# Substitutions in an antibody Fv against a DUF1905 protein

The target is a DUF1905 domain-containing protein from the Terrabacteria group: MTLTFSGRLWYWAGPAPWYFISVPPEQCHDLHAASRLVSYGWGMMPVRARIGDTTWKTSLFPQEDRYIVPIKASIRKAERLQQDDEVTVQLAMRS

The starting Fv is: VH: QVQLVQSGAEVKKPGASVKVSCKAFGYSFYWSMIHWVRQAPGQGLEWVGWIVAMSGDTNYAQKFQGRVTMTRDTSISTAYMELSRLRSDDTAVYYCARDHLLDPDDNIWGQGTMVTVSS VL: DIQMTQSPSSVSASVGDRVTIACRASESVYYKLNWYQQRPGKAPQLLIYATDWLMSGVPSRFSGSGSGTDFTLTINSLQPEDFATYYCQQYLDGIYTFGGGTKLEIK

Co-folded model of the target and the binder:
Amino acid sequence: MTLTFSGRLWYWAGPAPWYFISVPPEQCHDLHAASRLVSYGWGMMPVRARIGDTTWKTSLFPQEDRYIVPIKASIRKAERLQQDDEVTVQLAMRS
Amino acid sequence: QVQLVQSGAEVKKPGASVKVSCKAFGYSFYWSMIHWVRQAPGQGLEWVGWIVAMSGDTNYAQKFQGRVTMTRDTSISTAYMELSRLRSDDTAVYYCARDHLLDPDDNIWGQGTMVTVSS
Amino acid sequence: DIQMTQSPSSVSASVGDRVTIACRASESVYYKLNWYQQRPGKAPQLLIYATDWLMSGVPSRFSGSGSGTDFTLTINSLQPEDFATYYCQQYLDGIYTFGGGTKLEIK
Repeated sequence: MTLTFSGRLWYWAGPAPWYFISVPPEQCHDLHAASRLVSYGWGMMPVRARIGDTTWKTSLFPQEDRYIVPIKASIRKAERLQQDDEVTVQLAMRS
Repeated sequence: QVQLVQSGAEVKKPGASVKVSCKAFGYSFYWSMIHWVRQAPGQGLEWVGWIVAMSGDTNYAQKFQGRVTMTRDTSISTAYMELSRLRSDDTAVYYCARDHLLDPDDNIWGQGTMVTVSS
Repeated sequence: DIQMTQSPSSVSASVGDRVTIACRASESVYYKLNWYQQRPGKAPQLLIYATDWLMSGVPSRFSGSGSGTDFTLTINSLQPEDFATYYCQQYLDGIYTFGGGTKLEIK
């Protein structure tokens, strides 16, 4: 299964700060179904992600009834991403 | 880089308890699921349970229910496993291992702690 | 609890050989299966997660396959450093179970 969407890069300033892009609600239903096959922990789902020319492996983190995509520092540096940028993300996962 | 450092070897008598520590070095303790895995001498790996650093939620293998308690102290990035009512077949190396909740490509293991239970 | 059965328990092979290791779950775990390598005297290392996703730094001669109850680890063109014990591990519903292990020895 492959998904493409755009979202704002947002910063979480909590105890261990991280950057995320939220998956739009309309696409999360299909992700819930796919997660039954591969999820671990509390429903984290392994995915291959792409932004621009950079592809990496990450996990979708469940947030309420949605998913958020963690965007680690090496990816943000490679694609020159800044907080609040609108970013197009491609996800690939087993379905 | 990120490293898990465990407390030193323990020698215990049957009926006693042991508490093993696992200290994480780095910013990622919050995003950690810490597993405890044991290995008796010459034997295979046996999963004991996990604790999630951010929430303190735990899950234990059925074999250890009622004898194991996993805790953590986020202020010092340390996870603990306590095993009570020890018996000789609890003799093993006890490993902690970290899965990163945000990065499935990030898995690290502590050096192991030998726990010997003998009369 | 889900039972995990590995076979064979040991295998002798030569450098350059292709080896397969089987892992069977007592009920479907979908794709929720990991493979670990443990060299003598060392902590285990995760090789493969989610059946067939290689960890970074793991050589491409390692591969995983299967689904449901039947899984395989394949090592193509064995190297001297591959002689170790290999464990599968299922993680359905947040409960983790290792297989009994397969010791890969030099012939």

The site spans several target strands and their neighbouring loops. VH Trp31 and Leu102 share an aromatic patch formed by target Trp18, Phe20 and Phe61, while CDR-H2 covers target Trp42. CDR-H3 runs beside the target's Lys57–Ser59 strand, and CDR-L1 meets the end of a helix at target Leu37. VH Asp103, VH Asp105 and VL Asp52 form salt bridges with target Lys72, Lys57 and Arg94, respectively.

Binder residues are labelled VH or VL and numbered sequentially along each chain. All structures here are computer models, and the effects on binding are predicted from them, not measured. Each variant is compared with its parent, the best design up to that point.

## VH Leu101Val/VL Tyr31Ile

VH Leu101 in CDR-H3 rests on target Met44. VL Tyr31 in CDR-L1 lies against target Arg94 and shares a main-chain hydrogen bond with target Leu37. With valine and isoleucine in their places, predicted affinity decreases, and the parent stays.

Both new side chains keep those packing partners, but the bond to Leu37 disappears, as does the VH Asp105 salt bridge. Beta branching may distort either loop, though the two effects cannot be separated.

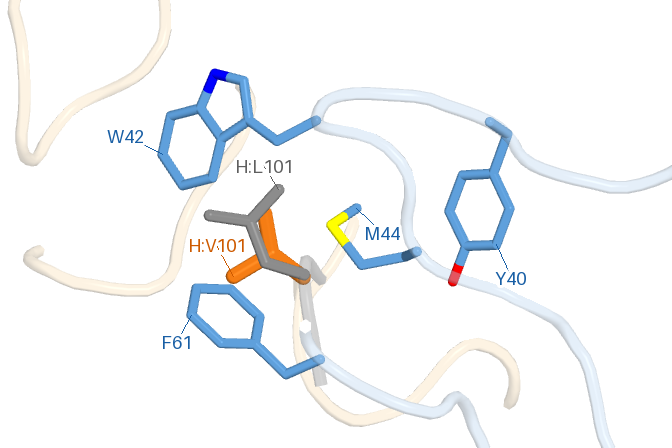
VH Leu101Val near target Tyr40, Trp42, Met44 and Phe61, with the old side chain gray, the new one orange and the target blue. Throughout, dashed lines are the polar contacts of just the one model drawn; the text follows the consensus of the predictions, so the two can differ.

## VH Leu102Met

Methionine replaces the CDR-H3 leucine that sits among target Trp18, Phe20, Phe61 and Pro70. Predicted binding is essentially unchanged, so leucine remains.

Methionine gives up Phe61 but adds a main-chain hydrogen bond with target Ser59. The patch seems to accept another flexible hydrophobic residue of similar size.

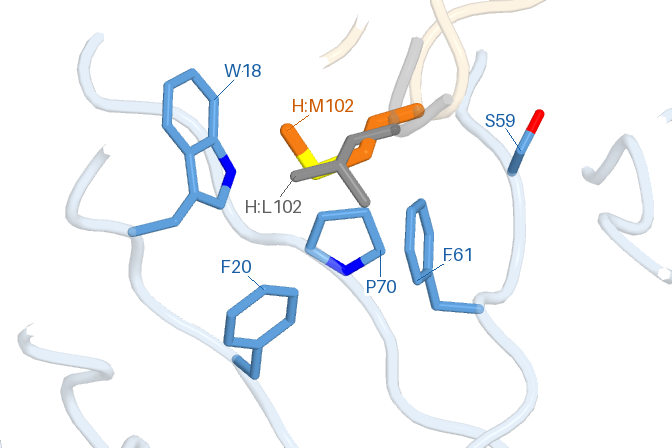
VH Leu102Met among target Trp18, Phe20, Ser59, Phe61 and Pro70.

## VH Met33Leu

VH Met33 in CDR-H1, which only grazes target Gly41, becomes leucine. The variant comes out level in the prediction and is set aside.

Leucine is just as marginal a contact. VH Leu101 gains contacts with target Tyr40 and Trp42 while VH Ser55 leaves Trp42, and these shifts may cancel.

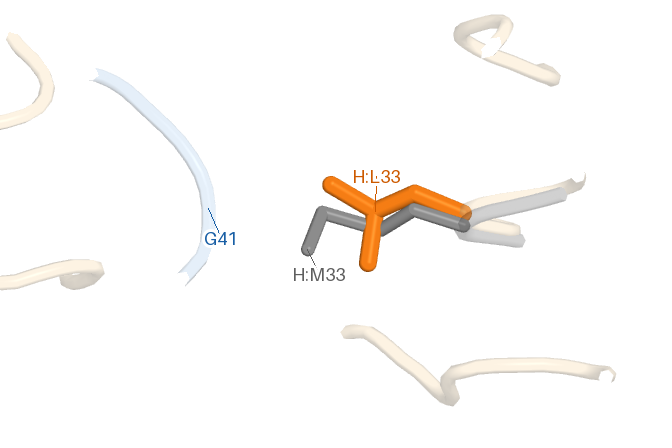
VH Met33Leu beside target Gly41.

## VH Asp103Ser

Serine takes the place of the CDR-H3 aspartate paired with target Lys72. Predicted affinity holds about steady, and aspartate is retained.

The salt bridge is gone, and serine only brushes the target. However, VH Leu102 now bonds to the backbone of target Ser59, and VH Pro104 reaches target Pro46. Either these compensate or the bridge contributes little.

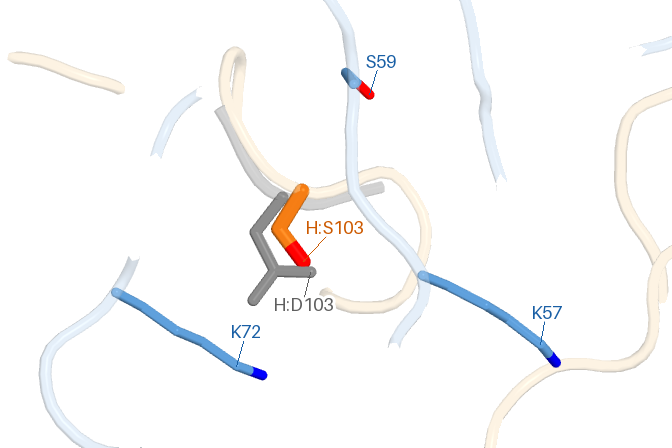
VH Asp103Ser with target Lys57, Ser59 and Lys72.

## VL Tyr31Glu/Asp52Tyr

Both original residues engage target Arg94, VL Tyr31 by packing and VL Asp52, in CDR-L2, by charge. Changing them to glutamate and tyrosine is predicted to impair binding, and neither is kept.

VL Glu31 preserves the backbone bond to target Leu37 but lies against target Val38, while VL Tyr52 scarcely reaches target Ser95. Neither holds Arg94, which suggests that an acid at this other position cannot stand in for the lost one.

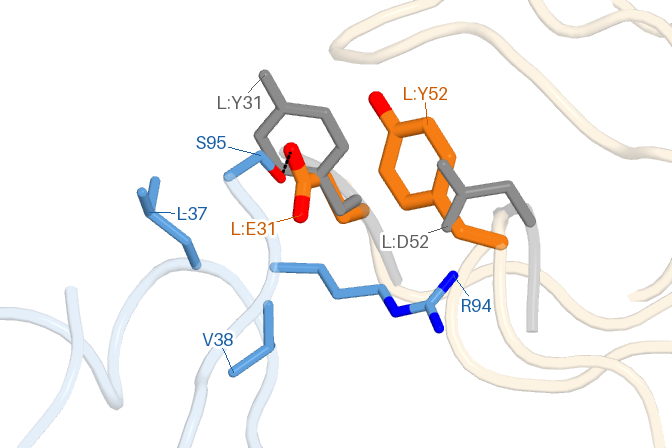
VL Tyr31Glu/Asp52Tyr with target Leu37, Val38, Arg94 and Ser95.

## VL Lys32Asn

VL Lys32 in CDR-L1 stretches along target Leu37, Val38 and Ser39 and hydrogen-bonds to the backbone of target Arg36. With asparagine here, the variant comes out ahead in the prediction and becomes the parent.

Asparagine keeps Val38 and bonds to the Ser39 backbone instead. CDR-H3 also gains contacts: the VH Leu101 backbone bonds to target Tyr40, and VH Pro104 meets target Tyr40 and Pro46. A short, neutral amide probably fits this loop better than a long cation, particularly at a site rich in basic residues.

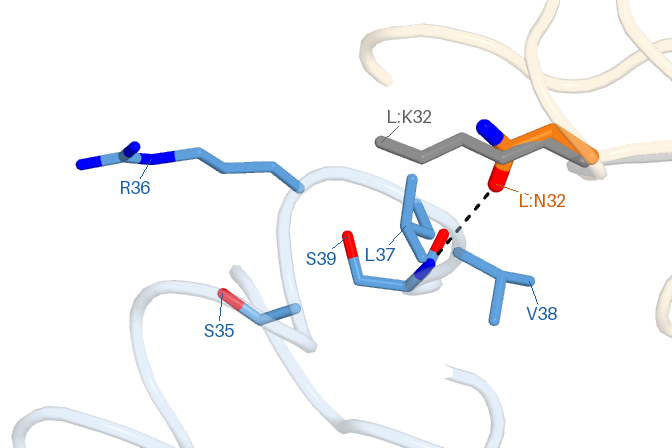
VL Lys32Asn along target Ser35 to Ser39.

## VL Tyr31Leu

VL Tyr31, now packed against both Leu37 and Arg94 of the target, is changed to leucine. Predicted affinity decreases, so tyrosine stays.

Leucine retains both partners and the backbone bond, and even adds target Val38, so the local contacts do not explain the result. Further away, the VH Asp105 salt bridge is lost, which may reflect a shift in how the Fv sits.

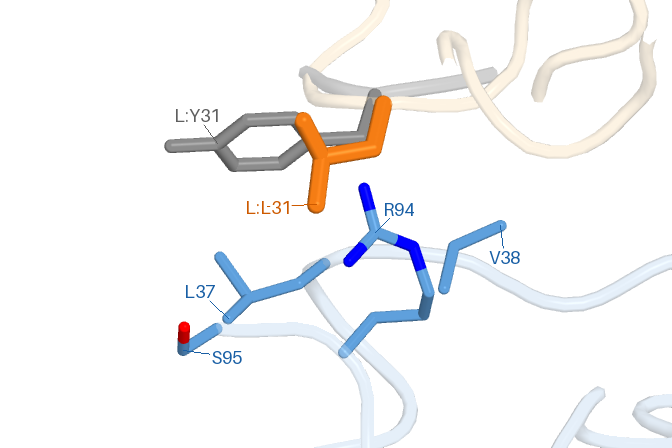
VL Tyr31Leu with target Leu37, Val38, Arg94 and Ser95.

## VH Met33Thr

In this parent, VH Met33 rests against target Gly41. Threonine at this position comes out far behind in the prediction and is dropped.

It makes no stable target contact, and the backbones of VH His100 and Leu101 both lose their hydrogen bonds to target Tyr40. A short, polar side chain probably provides too little bulk to support CDR-H3 against this target loop.

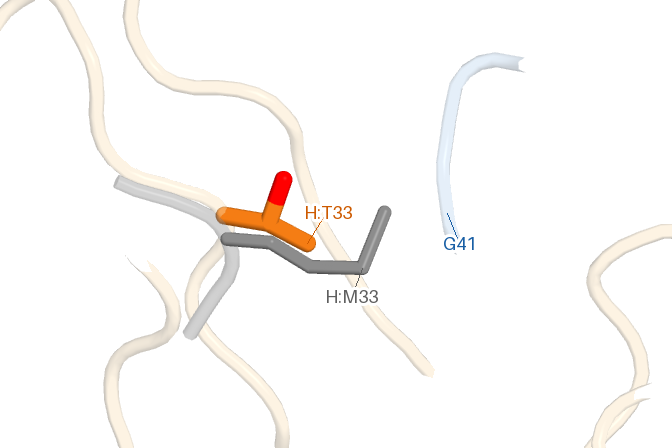
VH Met33Thr beside target Gly41.

## VH Leu102Phe

Phenylalanine replaces VH Leu102 in its cradle of target Trp18, Phe20, Phe61 and Pro70. The substitution is predicted to impair binding and is not carried forward.

The ring keeps all of leucine's contacts, but VH Trp31 loses target Phe20 and Phe61, and the bridge to target Lys72 breaks. Since methionine is tolerated, the likely problem is a larger, rigid side chain crowding its neighbour off the shared patch.

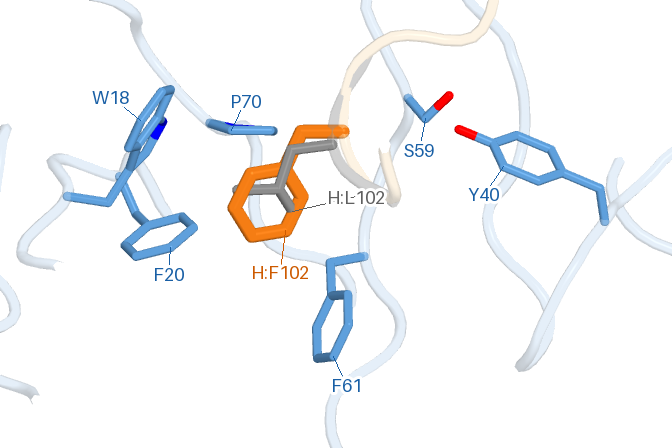
VH Leu102Phe among target Trp18, Phe20, Tyr40, Ser59, Phe61 and Pro70.

## VL Asp52Trp/Tyr91Met

VL Asp52 pairs with target Arg94, and VL Tyr91 in CDR-L3 touches target Val38 and Tyr40. They become tryptophan and methionine, and the variant falls behind in the prediction, leaving the parent in place.

Tryptophan lies against Arg94 without balancing its charge, and methionine keeps only Tyr40. The CDR-H3 backbone bonds to Tyr40 also vanish. Either substitution could be responsible.

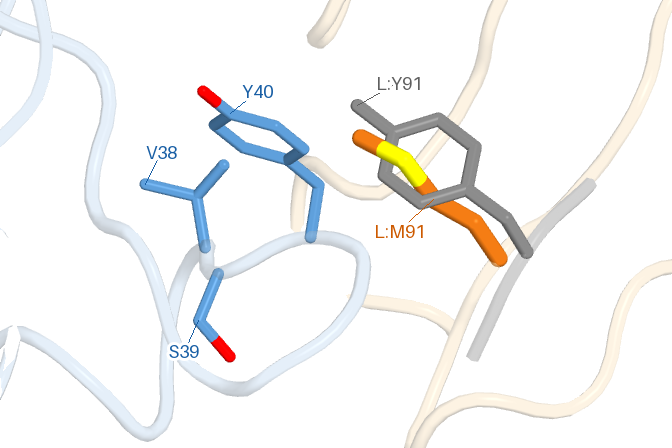
VL Tyr91Met with target Val38, Ser39 and Tyr40.

## VL Asp52Ile

Here the aspartate facing target Arg94 is changed alone, to isoleucine. Predicted affinity decreases sharply, and aspartate stays.

Isoleucine still touches the arginine but cannot form a salt bridge. Across the interface, VH Met33 leaves target Gly41 and CDR-H3 loses its backbone bonds to target Tyr40. The charge pair may therefore help position the whole Fv.

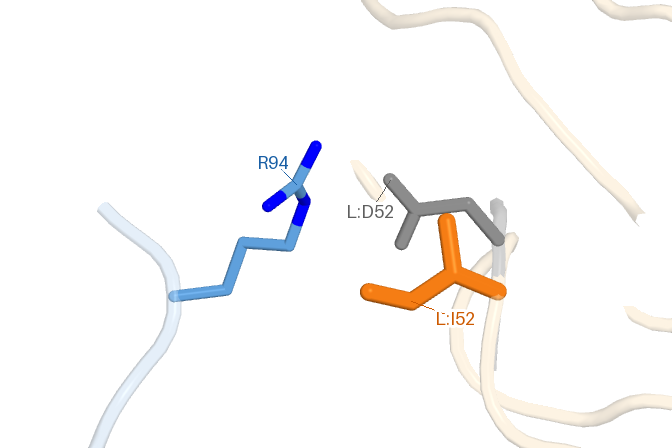
VL Asp52Ile facing target Arg94.

## VH Pro104Val/VL Tyr31Trp

VH Pro104 in CDR-H3 nestles among target Tyr40, Pro46, Thr58 and Ser59, while VL Tyr31 spans target Leu37 and Arg94. Introducing valine and tryptophan, respectively, is predicted to impair binding severely, and both are discarded.

Valine contacts only target Lys57 and Thr58. Tryptophan keeps Arg94 but loses Leu37, including the backbone bond. Removing proline's constraint and enlarging the CDR-L1 ring could each contribute.

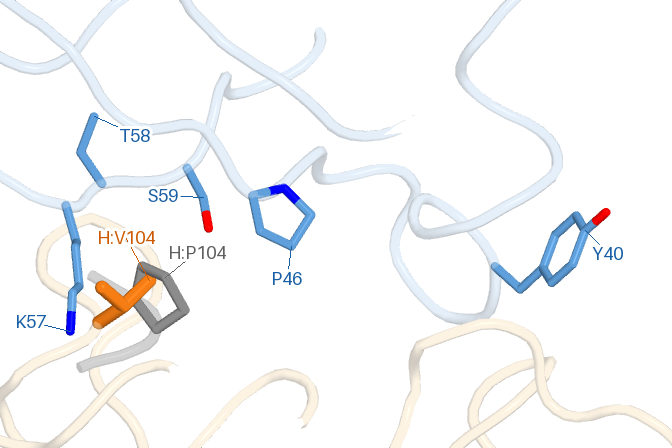
VH Pro104Val with target Tyr40, Pro46, Lys57, Thr58 and Ser59.

## VH Ser28Thr/His100Asp

VH Ser28 in CDR-H1 skims target Ala16, and VH His100 in CDR-H3 bonds through its backbone to target Tyr40. With threonine and aspartate in their places, predicted affinity increases, making this the new parent.

Both residues interact much as before. Elsewhere, some packing on the aromatic patch and the bridge to target Lys72 are lost, so the contacts do not account for the gain. Added negative charge may suit the basic site, but neither substitution can be credited alone.

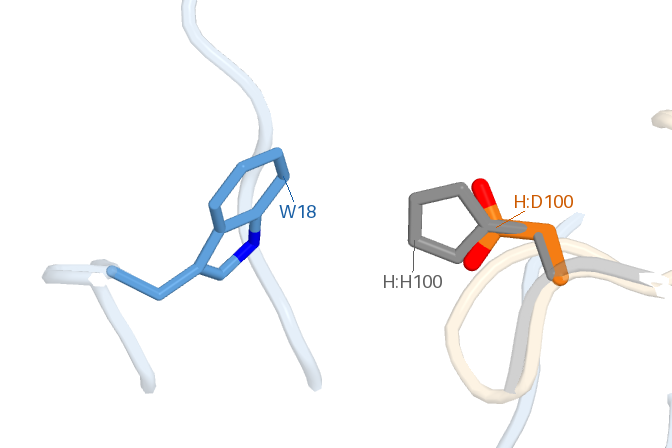
VH His100Asp near target Trp18.

## VL Tyr30Ser

VL Tyr30 in CDR-L1, which covers target Leu37, is cut back to serine. The prediction puts this variant far behind its parent, and tyrosine is retained.

Serine still touches Leu37 and even bonds to its backbone, but VH Asp100 and Leu101 lose their bonds to target Tyr40. The new hydrogen bond apparently cannot replace a broad ring over a hydrophobic side chain.

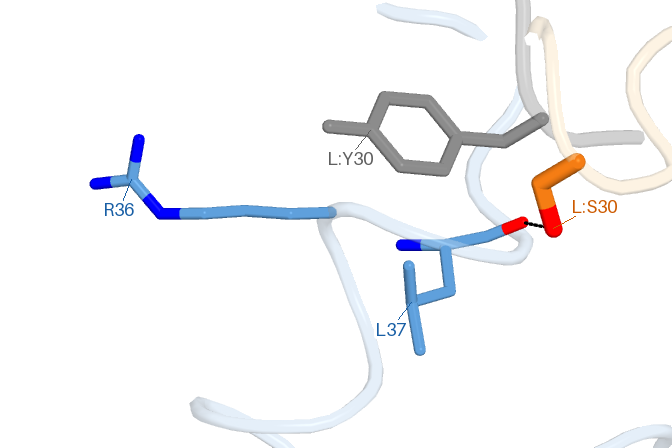
VL Tyr30Ser beside target Arg36 and Leu37.

## VL Asp52Tyr

Tyrosine replaces the acidic partner of target Arg94, this time with VL Tyr31 intact. There is a large decrease in predicted affinity, and the parent stands.

The ring packs against the arginine, but the salt bridge is lost, along with a bond from the VL Ala50 backbone to the same residue. VL Trp53 also leaves target Pro46. As with isoleucine, packing seems a poor exchange for charge pairing.

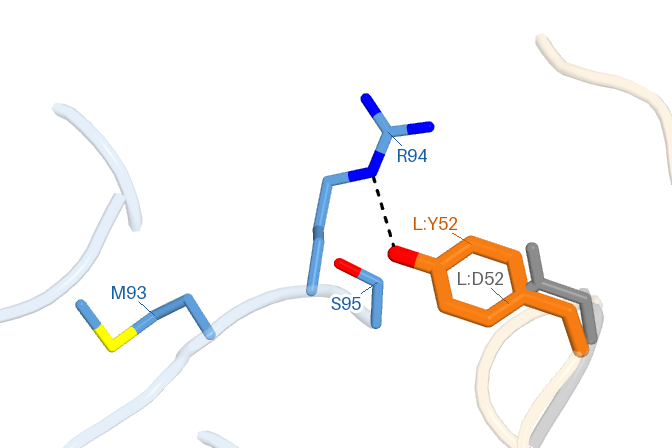
VL Asp52Tyr with target Met93, Arg94 and Ser95.

## VH Met33Leu in the current parent

Leucine again replaces VH Met33, which rests on target Gly41 in a parent now carrying VL Asn32, VH Thr28 and VH Asp100. The substitution is predicted to improve binding and is kept.

Leucine itself hardly reaches Gly41, but VL Tyr96 now bonds to that glycine's backbone, and VH Leu101 gains target Phe61. Leucine may let its neighbours settle while preserving the hydrophobic bulk that threonine lacks. Its earlier neutral result suggests that the benefit depends on the intervening substitutions.

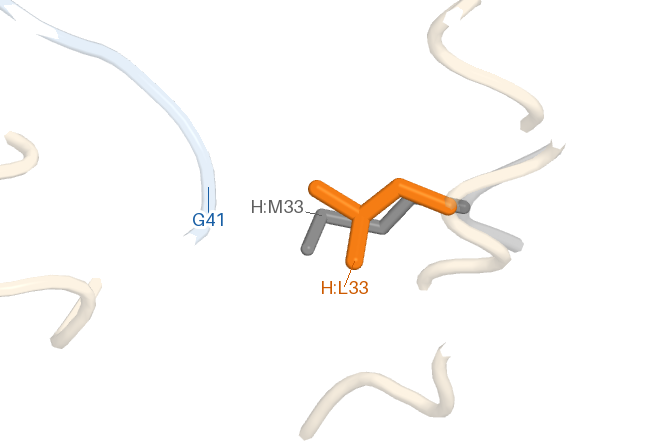
VH Met33Leu next to target Gly41.

## VL Tyr30Phe

Phenylalanine removes only the hydroxyl from the ring covering target Leu37. Predicted binding is about the same, so tyrosine remains.

The Leu37 contact persists. Taken with the serine variant, this points to the ring as the useful part of the residue.

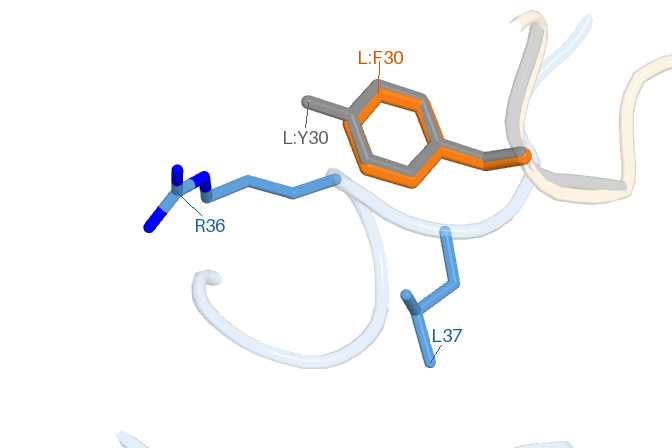
VL Tyr30Phe beside target Arg36 and Leu37.

## The resulting Fv

The best design combines VH Ser28Thr/Met33Leu/His100Asp with VL Lys32Asn. It comes out far ahead of the starting Fv in the prediction, and its interface is modelled with confidence.

Its sequence is: VH: QVQLVQSGAEVKKPGASVKVSCKAFGYTFYWSLIHWVRQAPGQGLEWVGWIVAMSGDTNYAQKFQGRVTMTRDTSISTAYMELSRLRSDDTAVYYCARDDLLDPDDNIWGQGTMVTVSS VL: DIQMTQSPSSVSASVGDRVTIACRASESVYYNLNWYQQRPGKAPQLLIYATDWLMSGVPSRFSGSGSGTDFTLTINSLQPEDFATYYCQQYLDGIYTFGGGTKLEIK

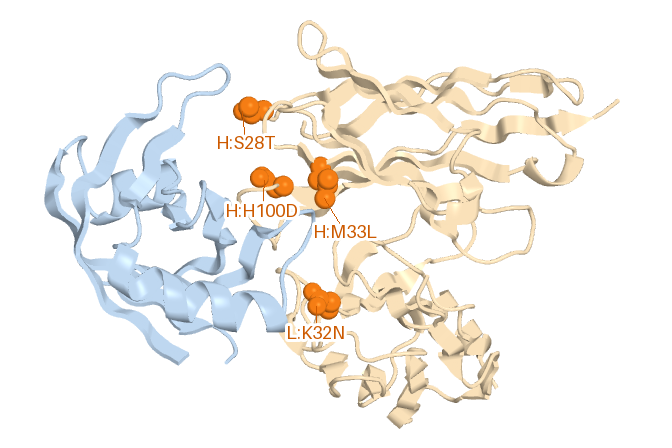
The whole final complex, with the target pale blue, the binder pale orange and the side chains that differ from the start as orange spheres.

## What this target wants from a binder

On the VH side, the predictions favor hydrophobic residues that fit together without crowding. VH Trp31 and Leu102 cover the target's aromatic patch, with leucine or methionine preferred to phenylalanine at VH 102. The CDR-H3 backbone bonds to target Tyr40, Thr58 and Ser59, with VH Pro104 packed alongside, and many of the poorer variants lose the Tyr40 bonds. Nearby, VH 33 does best with leucine in the final background and poorly with threonine. VH Thr28 and Asp100 are favored as a pair.

On the VL side, the predictions favor an aromatic ring at VL 30 over target Leu37, tyrosine at VL 31, asparagine over lysine at VL 32, and aspartate at VL 52 opposite target Arg94. That salt bridge appears far more valuable than the one to target Lys72, which can go at little predicted cost. The clearest things to avoid are trading VL Asp52 for a hydrophobic or aromatic residue and placing small polar side chains at VL 30 or VH 33.